# Editing a nanobody against a putative Se/S carrier protein-like domain

The surface covered by the starting nanobody spanned a helix and neighbouring strands of the target, a putative Se/S carrier protein-like domain-containing protein from Bacillota. It mixed hydrophobic side chains with charged ones. All complexes described here were modelled, and all binding outcomes are predictions drawn from them, not measurements.

Target sequence: MAIKRELKAVITFSTTTFSLEAERLCKNAMLPGRLIPTPAIISAGCGMAWCTSPENTEDIIKMLQKENIPFQGITELMI

Starting nanobody: QVQLQESGGGLVQPGGSLRLSCAASGDISSITIMGWYRQSPGKQRELVATIFRRGGTDHVYSVKGRFTISRENAKNAWYLQMNSLKPEDTGVYYCHAVLRGLPGSWGQGTQVTVSS

Co-folded model of the target and the binder:
Amino acid sequence: MAIKRELKAVITFSTTTFSLEAERLCKNAMLPGRLIPTPAIISAGCGMAWCTSPENTEDIIKMLQKENIPFQGITELMI
Amino acid sequence: QVQLQESGGGLVQPGGSLRLSCAASGDISSITIMGWYRQSPGKQRELVATIFRRGGTDHVYSVKGRFTISRENAKNAWYLQMNSLKPEDTGVYYCHAVLRGLPGSWGQGTQVTVSS
Repeated sequence: MAIKRELKAVITFSTTTFSLEAERLCKNAMLPGRLIPTPAIISAGCGMAWCTSPENTEDIIKMLQKENIPFQGITELMI
Repeated sequence: QVQLQESGGGLVQPGGSLRLSCAASGDISSITIMGWYRQSPGKQRELVATIFRRGGTDHVYSVKGRFTISRENAKNAWYLQMNSLKPEDTGVYYCHAVLRGLPGSWGQGTQVTVSS
């Protein structure tokens, strides 16, 4: 079985608390995605990151800013 | 690869304005999102503003109405217009490119100092 990788947007946070709040807000807003262990190629942030399709990134970032949830950065990776 | 070079920083009085520029070279087509970040003394680097692939923008609450991110496609350049500057805006400002399928690229930073 071949593992198929897709381009994903990975949003990283400085604390686990912020990553969990981001998950809660995304689920409440019906924005797709999931928490994943932060990929090793991203050298900073806490151990959990929000992984989503790149087309959802703008809506998620705007929601996080509206709710005052700071995030550390955004990386697009093949996952 | 993408190289980013910031410019436009400097010393300015409170209430003044600066325009930061971020010039990109290399594989420009790989850039999907551009952002401005800043690192104030004693703080971690924080996002200031973002411009997305389709041109939508977002600004953090503390700078909304005062700062504006924009881009000029013909010059492969992005800008941060900073108005009504406050001492709290002092810090090193970095541009950051989100690259399709690769770790992002950071500029080296430009110092902004708001002081009388």

Numbering runs sequentially along each chain and follows no antibody scheme. The binder's CDR2 lay against the target helix carrying T57, E58, I61 and K62. CDR3 ran along target strand residues I74 to E76 and also reached L7 and loop residue I41, while CDR1 met E76. Each candidate was made from the incumbent, the best design so far, and compared with it.

## 1. Candidate F52Y+G56R

Both edits fell in CDR2, where binder F52 rested against target T57, E58 and I61, and G56 grazed target E58. With F52Y+G56R, the predicted association seemed to deteriorate.

No reliable binding geometry emerged. The added hydroxyl or the bulky arginine may have crowded the helix, but their effects could not be separated. The starting design remained the incumbent.

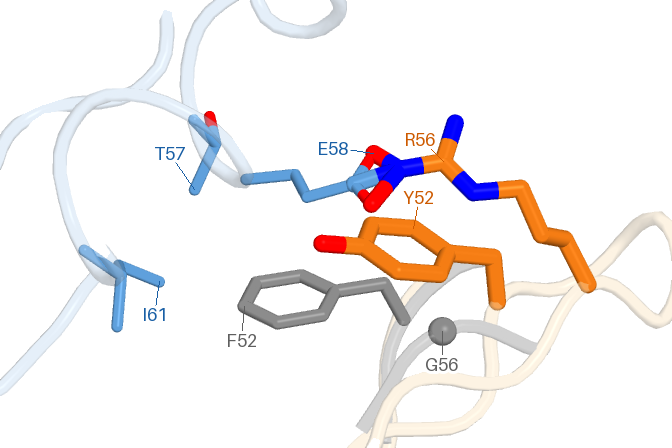
F52Y+G56R beside target T57, E58 and I61, with old side chains gray, new ones orange and target residues blue. Here and below, any dashes link polar atoms that lie close in one sampled model; the description keeps to bonds found in a majority of the models.

## 2. Candidate G101E

Binder G101, in CDR3, formed a backbone-to-backbone hydrogen bond with target E76. After G101E, the binder was predicted to hold the target far more loosely than the incumbent did.

The complex could not be modelled with confidence, and the edit was dropped. Glycine needs little room and tolerates unusual backbone angles. Glutamate may have disturbed that fit while bringing a negative charge near E76.

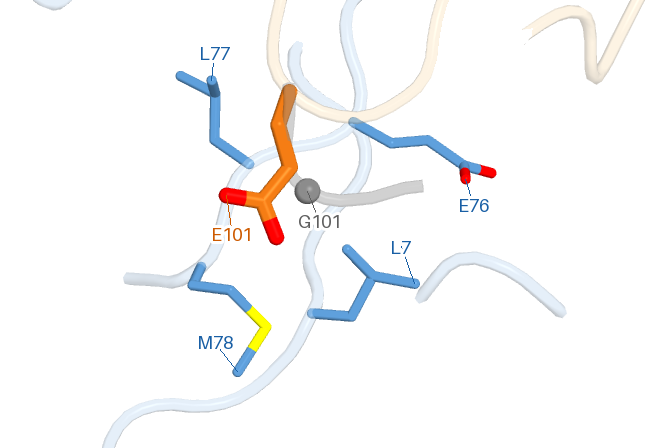
G101E with target L7, E76, L77 and M78.

## 3. Candidate F52Y+D58S

Binder F52 lay on target T57, E58 and I61, and binder D58 leaned against target K62. For F52Y+D58S, the predicted outcome was a loss of affinity.

The binder's placement was uncertain, and neither edit was kept. Tyrosine had now appeared in two weaker candidates, which cast suspicion on it, although removing an acid beside a lysine could also have hurt.

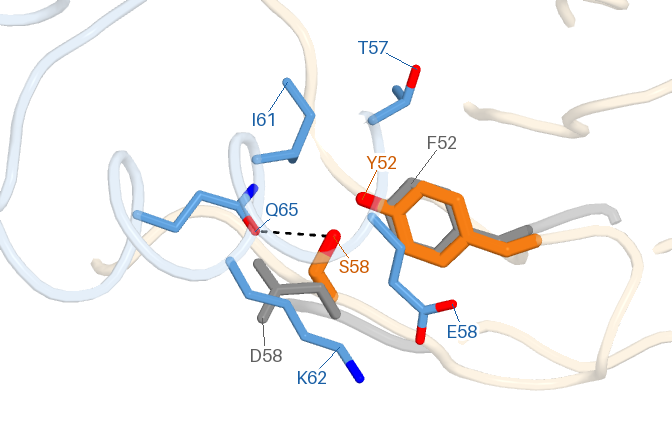
F52Y+D58S with target T57, E58, I61, K62 and Q65.

## 4. Candidate T32S+P103E

Binder T32, in CDR1, hydrogen-bonded to target E76 and nestled against it. P103, in CDR3, touched target I41. Modelled binding was greatly diminished by T32S+P103E.

No dependable pose was found, so the incumbent stood. Serine preserves threonine's hydroxyl, whereas glutamate puts a charge beside a hydrophobic isoleucine. That made P103E the likelier cause, though it was not tested alone.

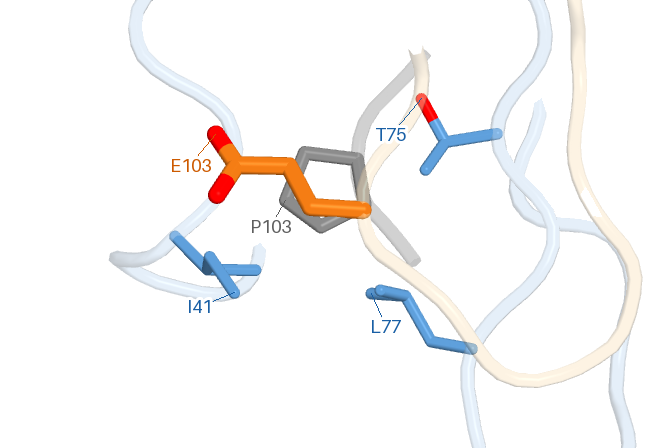
P103E with target I41, T75 and L77.

## 5. Candidate P103V

This edit replaced only binder P103, the neighbour of target I41. The variant was predicted to be affinity-enhancing.

V103 kept the contact with I41. Its compact, branched hydrocarbon may have fitted the isoleucine better, or the removal of the proline ring may have relaxed the loop. P103V was carried forward in a new incumbent.

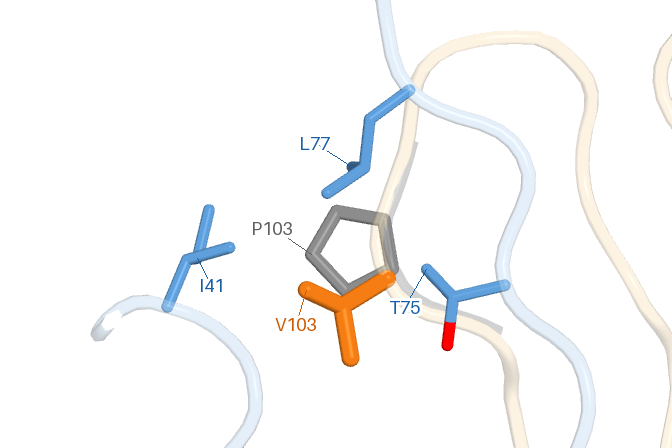
P103V with target I41, T75 and L77.

## 6. Candidate L99I+L102A

In CDR3, binder L99 only brushed target E76, while L102 hydrogen-bonded to it backbone to backbone. With L99I+L102A in place, the modelled binder appeared to outbind the incumbent.

I99 remained marginal and A102 retained the hydrogen bond, so the contacts did not explain the gain. They did suggest that position 102 worked through its main chain and needed no large side chain. Both edits were kept.

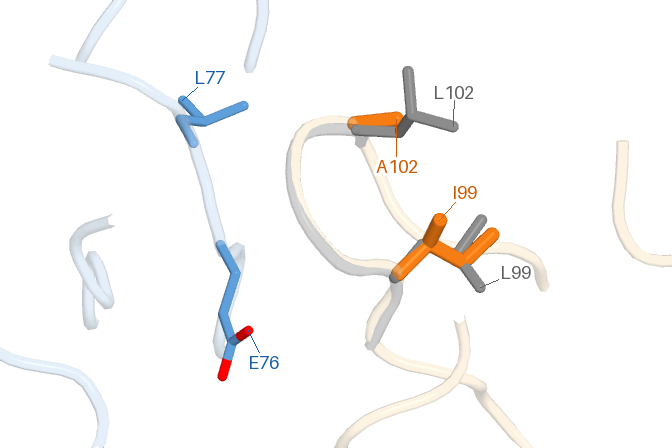
L99I+L102A with target E76 and L77.

## 7. Candidate T32S+I99L

Binder T32 both hydrogen-bonded to and rested on target E76, which I99 skimmed. With T32S+I99L, the predicted association seemed to hold.

S32 kept the hydrogen bond but lost the packing, and L99 stayed peripheral. The hydroxyl at position 32 therefore seemed more important than the methyl group, which added to the suspicion on P103E in candidate 4. The incumbent was unchanged.

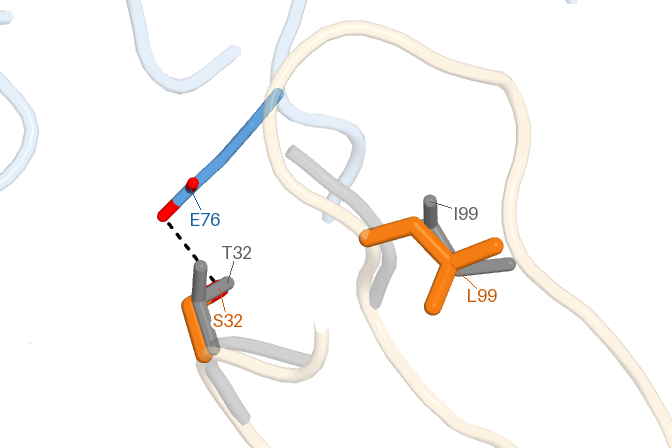
T32S+I99L with target E76.

## 8. Candidate V98P+R100K

Binder V98 lay across target I74, T75 and E76, and R100 leaned on target L7. After V98P+R100K, the binder was expected to grip the target much more loosely than the incumbent did.

The model gave no trustworthy arrangement, and both edits were discarded. Proline removes a backbone NH and could have distorted CDR3, while lysine lacks arginine's broad, flat end. Either might have mattered.

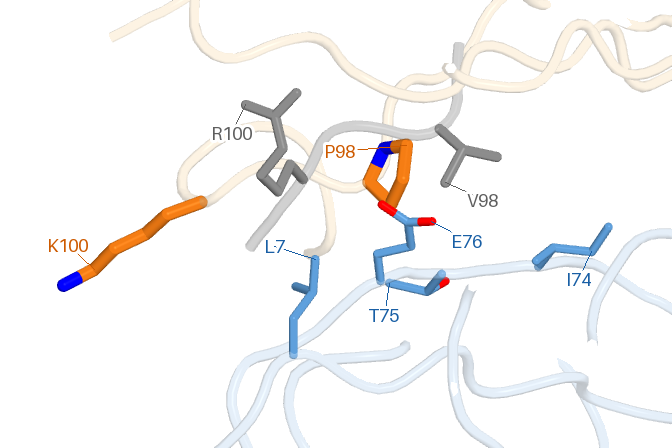
V98P+R100K with target L7, I74, T75 and E76.

## 9. Candidate T32D+V103F

Binder T32 was a hydrogen-bond partner of target E76, and V103 sat against target I41. The prediction for T32D+V103F was a large loss of affinity.

With no credible pose, the reasons could only be inferred. Aspartate would have set one acid against another, and phenylalanine may have been too bulky for the space near I41. Neither edit was retained.

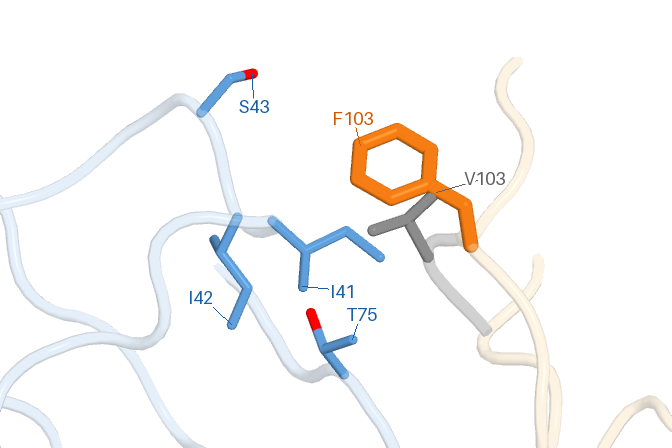
V103F laid onto the earlier design's pose, with target I41, I42, S43 and T75.

## 10. Candidate F52L+T57I

Binder F52 covered target T57, E58 and I61. The binder's own T57 made only glancing contact with target E58 and K62. Predicted binding was sharply diminished by F52L+T57I.

The binder found no well-defined position, and the incumbent stayed. Leucine may have covered the helix less fully than an aromatic ring, while isoleucine removed a polar group near charged residues.

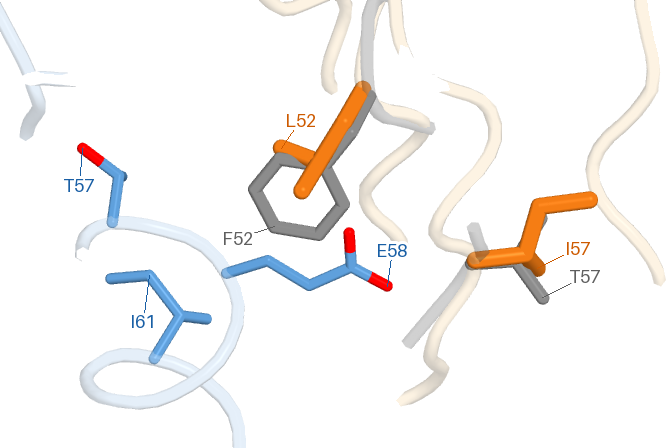
F52L+T57I laid onto the earlier design's pose, with target T57, E58 and I61.

## 11. Candidate G101L

Binder G101, whose backbone bonded to that of target E76, received an uncharged side chain this time. The variant was predicted to be strongly affinity-lowering.

It yielded no convincing complex and was set aside. Since leucine and glutamate had both fared badly, charge alone was an inadequate explanation. Limited room or a need for glycine's backbone freedom fitted both results.

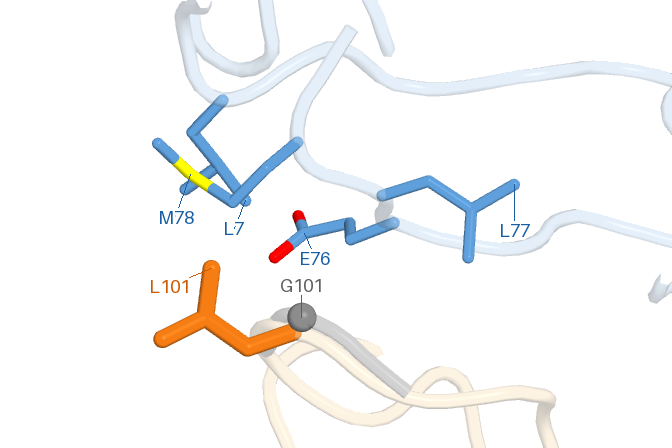
G101L with target L7, E76, L77 and M78.

## 12. Candidate G55S+V103Q

Binder G55, in CDR2, had no consistent contact with the target, while V103 touched target I41. With G55S+V103Q in place, the binder was predicted to outperform the incumbent.

S55 likewise stayed clear of the target, and Q103 only grazed target I41, I42, S43 and T75. Elsewhere the framework engaged more: binder Y37 met target F71, Q44 hydrogen-bonded to target S14, and L47 reached target Q65. Binder F52 lost target I61, and D58 lost target K62 and Q65. This redistribution may have underlain the gain, and both edits entered the incumbent.

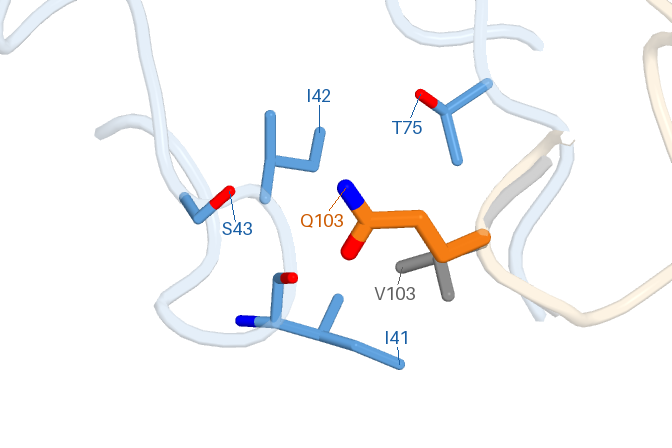
V103Q with target I41, I42, S43 and T75.

## 13. Candidate Q103V

Binder Q103, lightly touching target I41, I42, S43 and T75, was returned to valine. With Q103V, the predicted association seemed to improve.

V103 again settled against I41, suggesting that snug hydrophobic packing was worth more than scattered light contacts. This candidate became the incumbent. It differed from candidate 6 only by G55S, so the serine accounted for its advantage over that design, perhaps by shaping CDR2.

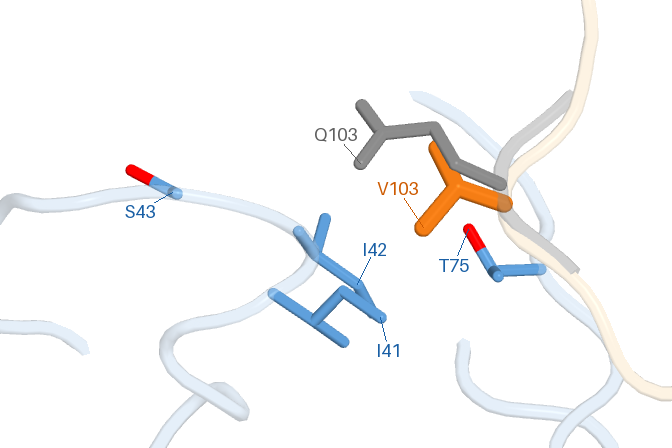
Q103V with target I41, I42, S43 and T75.

## 14. Candidate I33G+G101P

Binder I33, in CDR1, rested against target I74, and G101 made its main-chain bond to target E76. After I33G+G101P, the binder's computed hold on the target was far looser than the incumbent's.

No pose could be trusted, and the pair was dropped. Glycine stripped away a hydrophobic side chain, while proline constrained the backbone and removed its NH. Either change could have been enough.

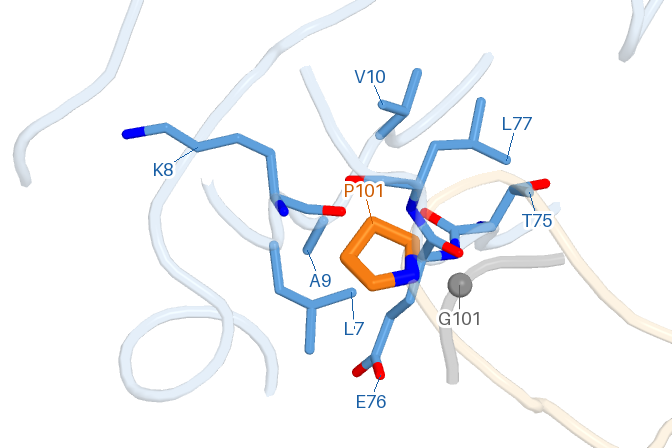
G101P laid onto the earlier design's pose, with target L7, K8, A9, V10, T75, E76 and L77.

## 15. Candidate I99L+V103M

Binder I99 lay at the fringe of target E76, and V103 contacted target I41. For I99L+V103M, the prediction was essentially no change in affinity.

L99 remained marginal, and M103 touched both I41 and I42 of the target. A flexible hydrophobic side chain was apparently tolerated, but its extra reach brought no evident benefit. The incumbent kept I99 and V103.

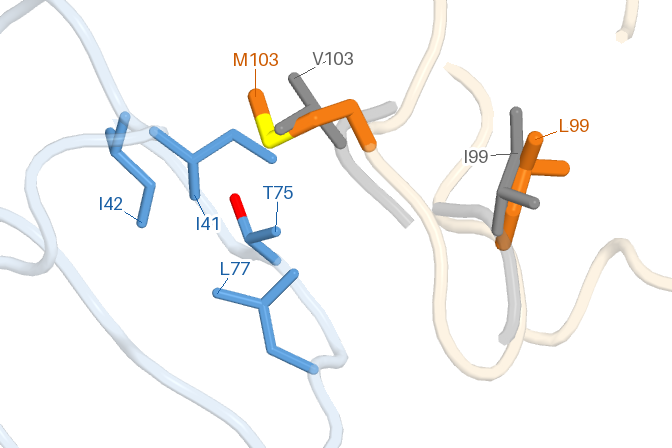
I99L+V103M with target I41, I42, T75 and L77.

## 16. Candidate V103E

Here binder V103, against target I41, was replaced by an acid on its own. Modelled binding was greatly diminished by the edit.

The pose shifted, and E103 lay against target L77 instead. Binder F52 lost target T57, H59 lost target E58, and V63 lost target Q65. A charge seemed poorly accommodated beside I41, with consequences reaching as far as the helix. Valine was retained.

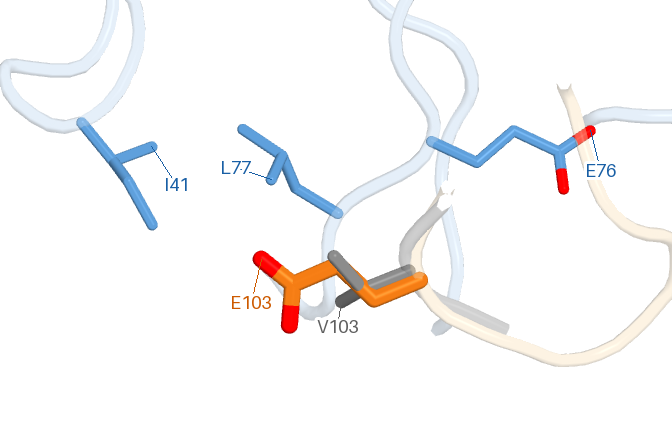
V103E with target I41, E76 and L77, the old binder laid onto the new pose.

## 17. Candidate I33T

Binder I33 made a hydrophobic contact with target I74. The I33T variant was predicted to be strongly affinity-lowering.

Its binding geometry was unresolved, and the edit was not kept. Threonine is branched like isoleucine but smaller and polar, so the result suggested that I74 needed a substantial nonpolar partner. That also fitted candidate 14.

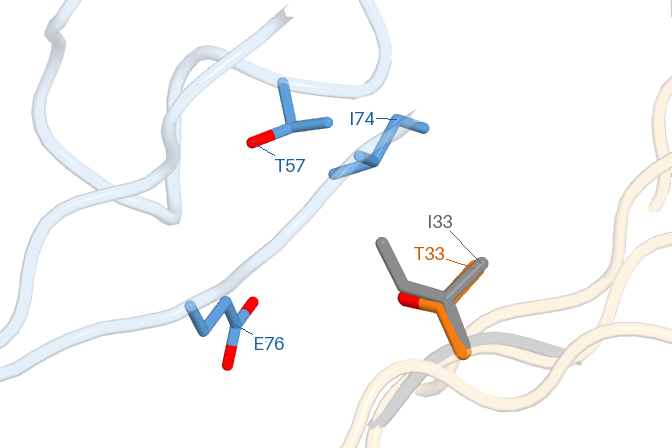
I33T laid onto the earlier design's pose, with target T57, I74 and E76.

## 18. Candidate F52L

Binder F52, now lying against target T57 and E58, was changed alone. With F52L in place, the modelled binder appeared to fall far short of the incumbent.

No reliable complex formed in the model, so phenylalanine stayed. Hydrophobicity alone seemed insufficient. Together with the tyrosine candidates, this pointed to a preference for a flat ring without a hydroxyl, although tyrosine was never tested by itself.

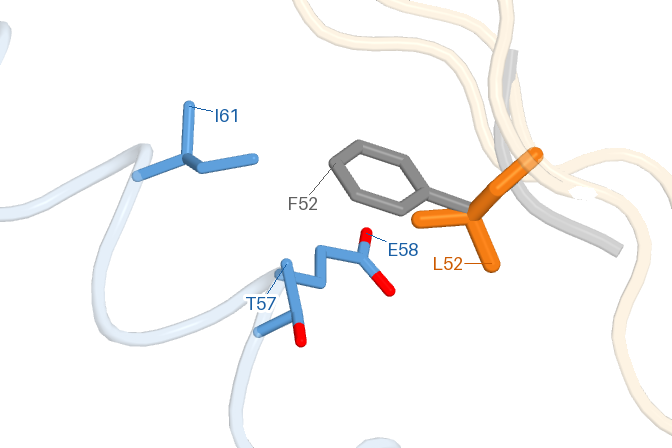
F52L with target T57, E58 and I61.

## What the target wants from a binder

The overall best was candidate 13, carrying G55S+L99I+L102A+P103V. It was predicted to bind far better than the starting nanobody, and its interface was modelled with confidence.

Final nanobody: QVQLQESGGGLVQPGGSLRLSCAASGDISSITIMGWYRQSPGKQRELVATIFRRSGTDHVYSVKGRFTISRENAKNAWYLQMNSLKPEDTGVYYCHAVIRGAVGSWGQGTQVTVSS

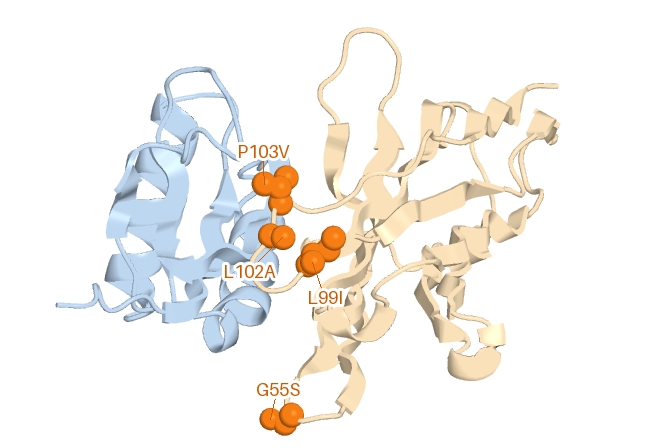
The final complex, with the target pale blue, the binder pale orange and side chains that differ from the start shown as orange spheres.

Along the target strand, the predictions favor keeping the backbone bonds from binder G101 and A102 to target E76, with glycine at 101. Alanine suffices at 102, and a hydroxyl side chain at binder position 32 suits E76. Binder I33 and V98 supply nonpolar cover for target I74, while R100 meets target L7. Beside target I41, a modest hydrophobic residue is favored at binder position 103, with valine preferred and methionine apparently tolerated.

On the helix, the predictions favor binder F52, with S55 nearby as an indirect help. The final model also had binder R54 in a salt bridge with target E58, and framework contacts to target S14, K62, Q65 and F71, though the binder residues making these contacts were never edited.

The clearest things to avoid, according to the predictions, are a side chain at binder position 101, an acid at 103, a smaller polar residue at 33 and leucine at 52. Tyrosine at 52, aspartate at 32, proline at 98 and phenylalanine at 103 are also suspect, but each was seen only alongside another edit.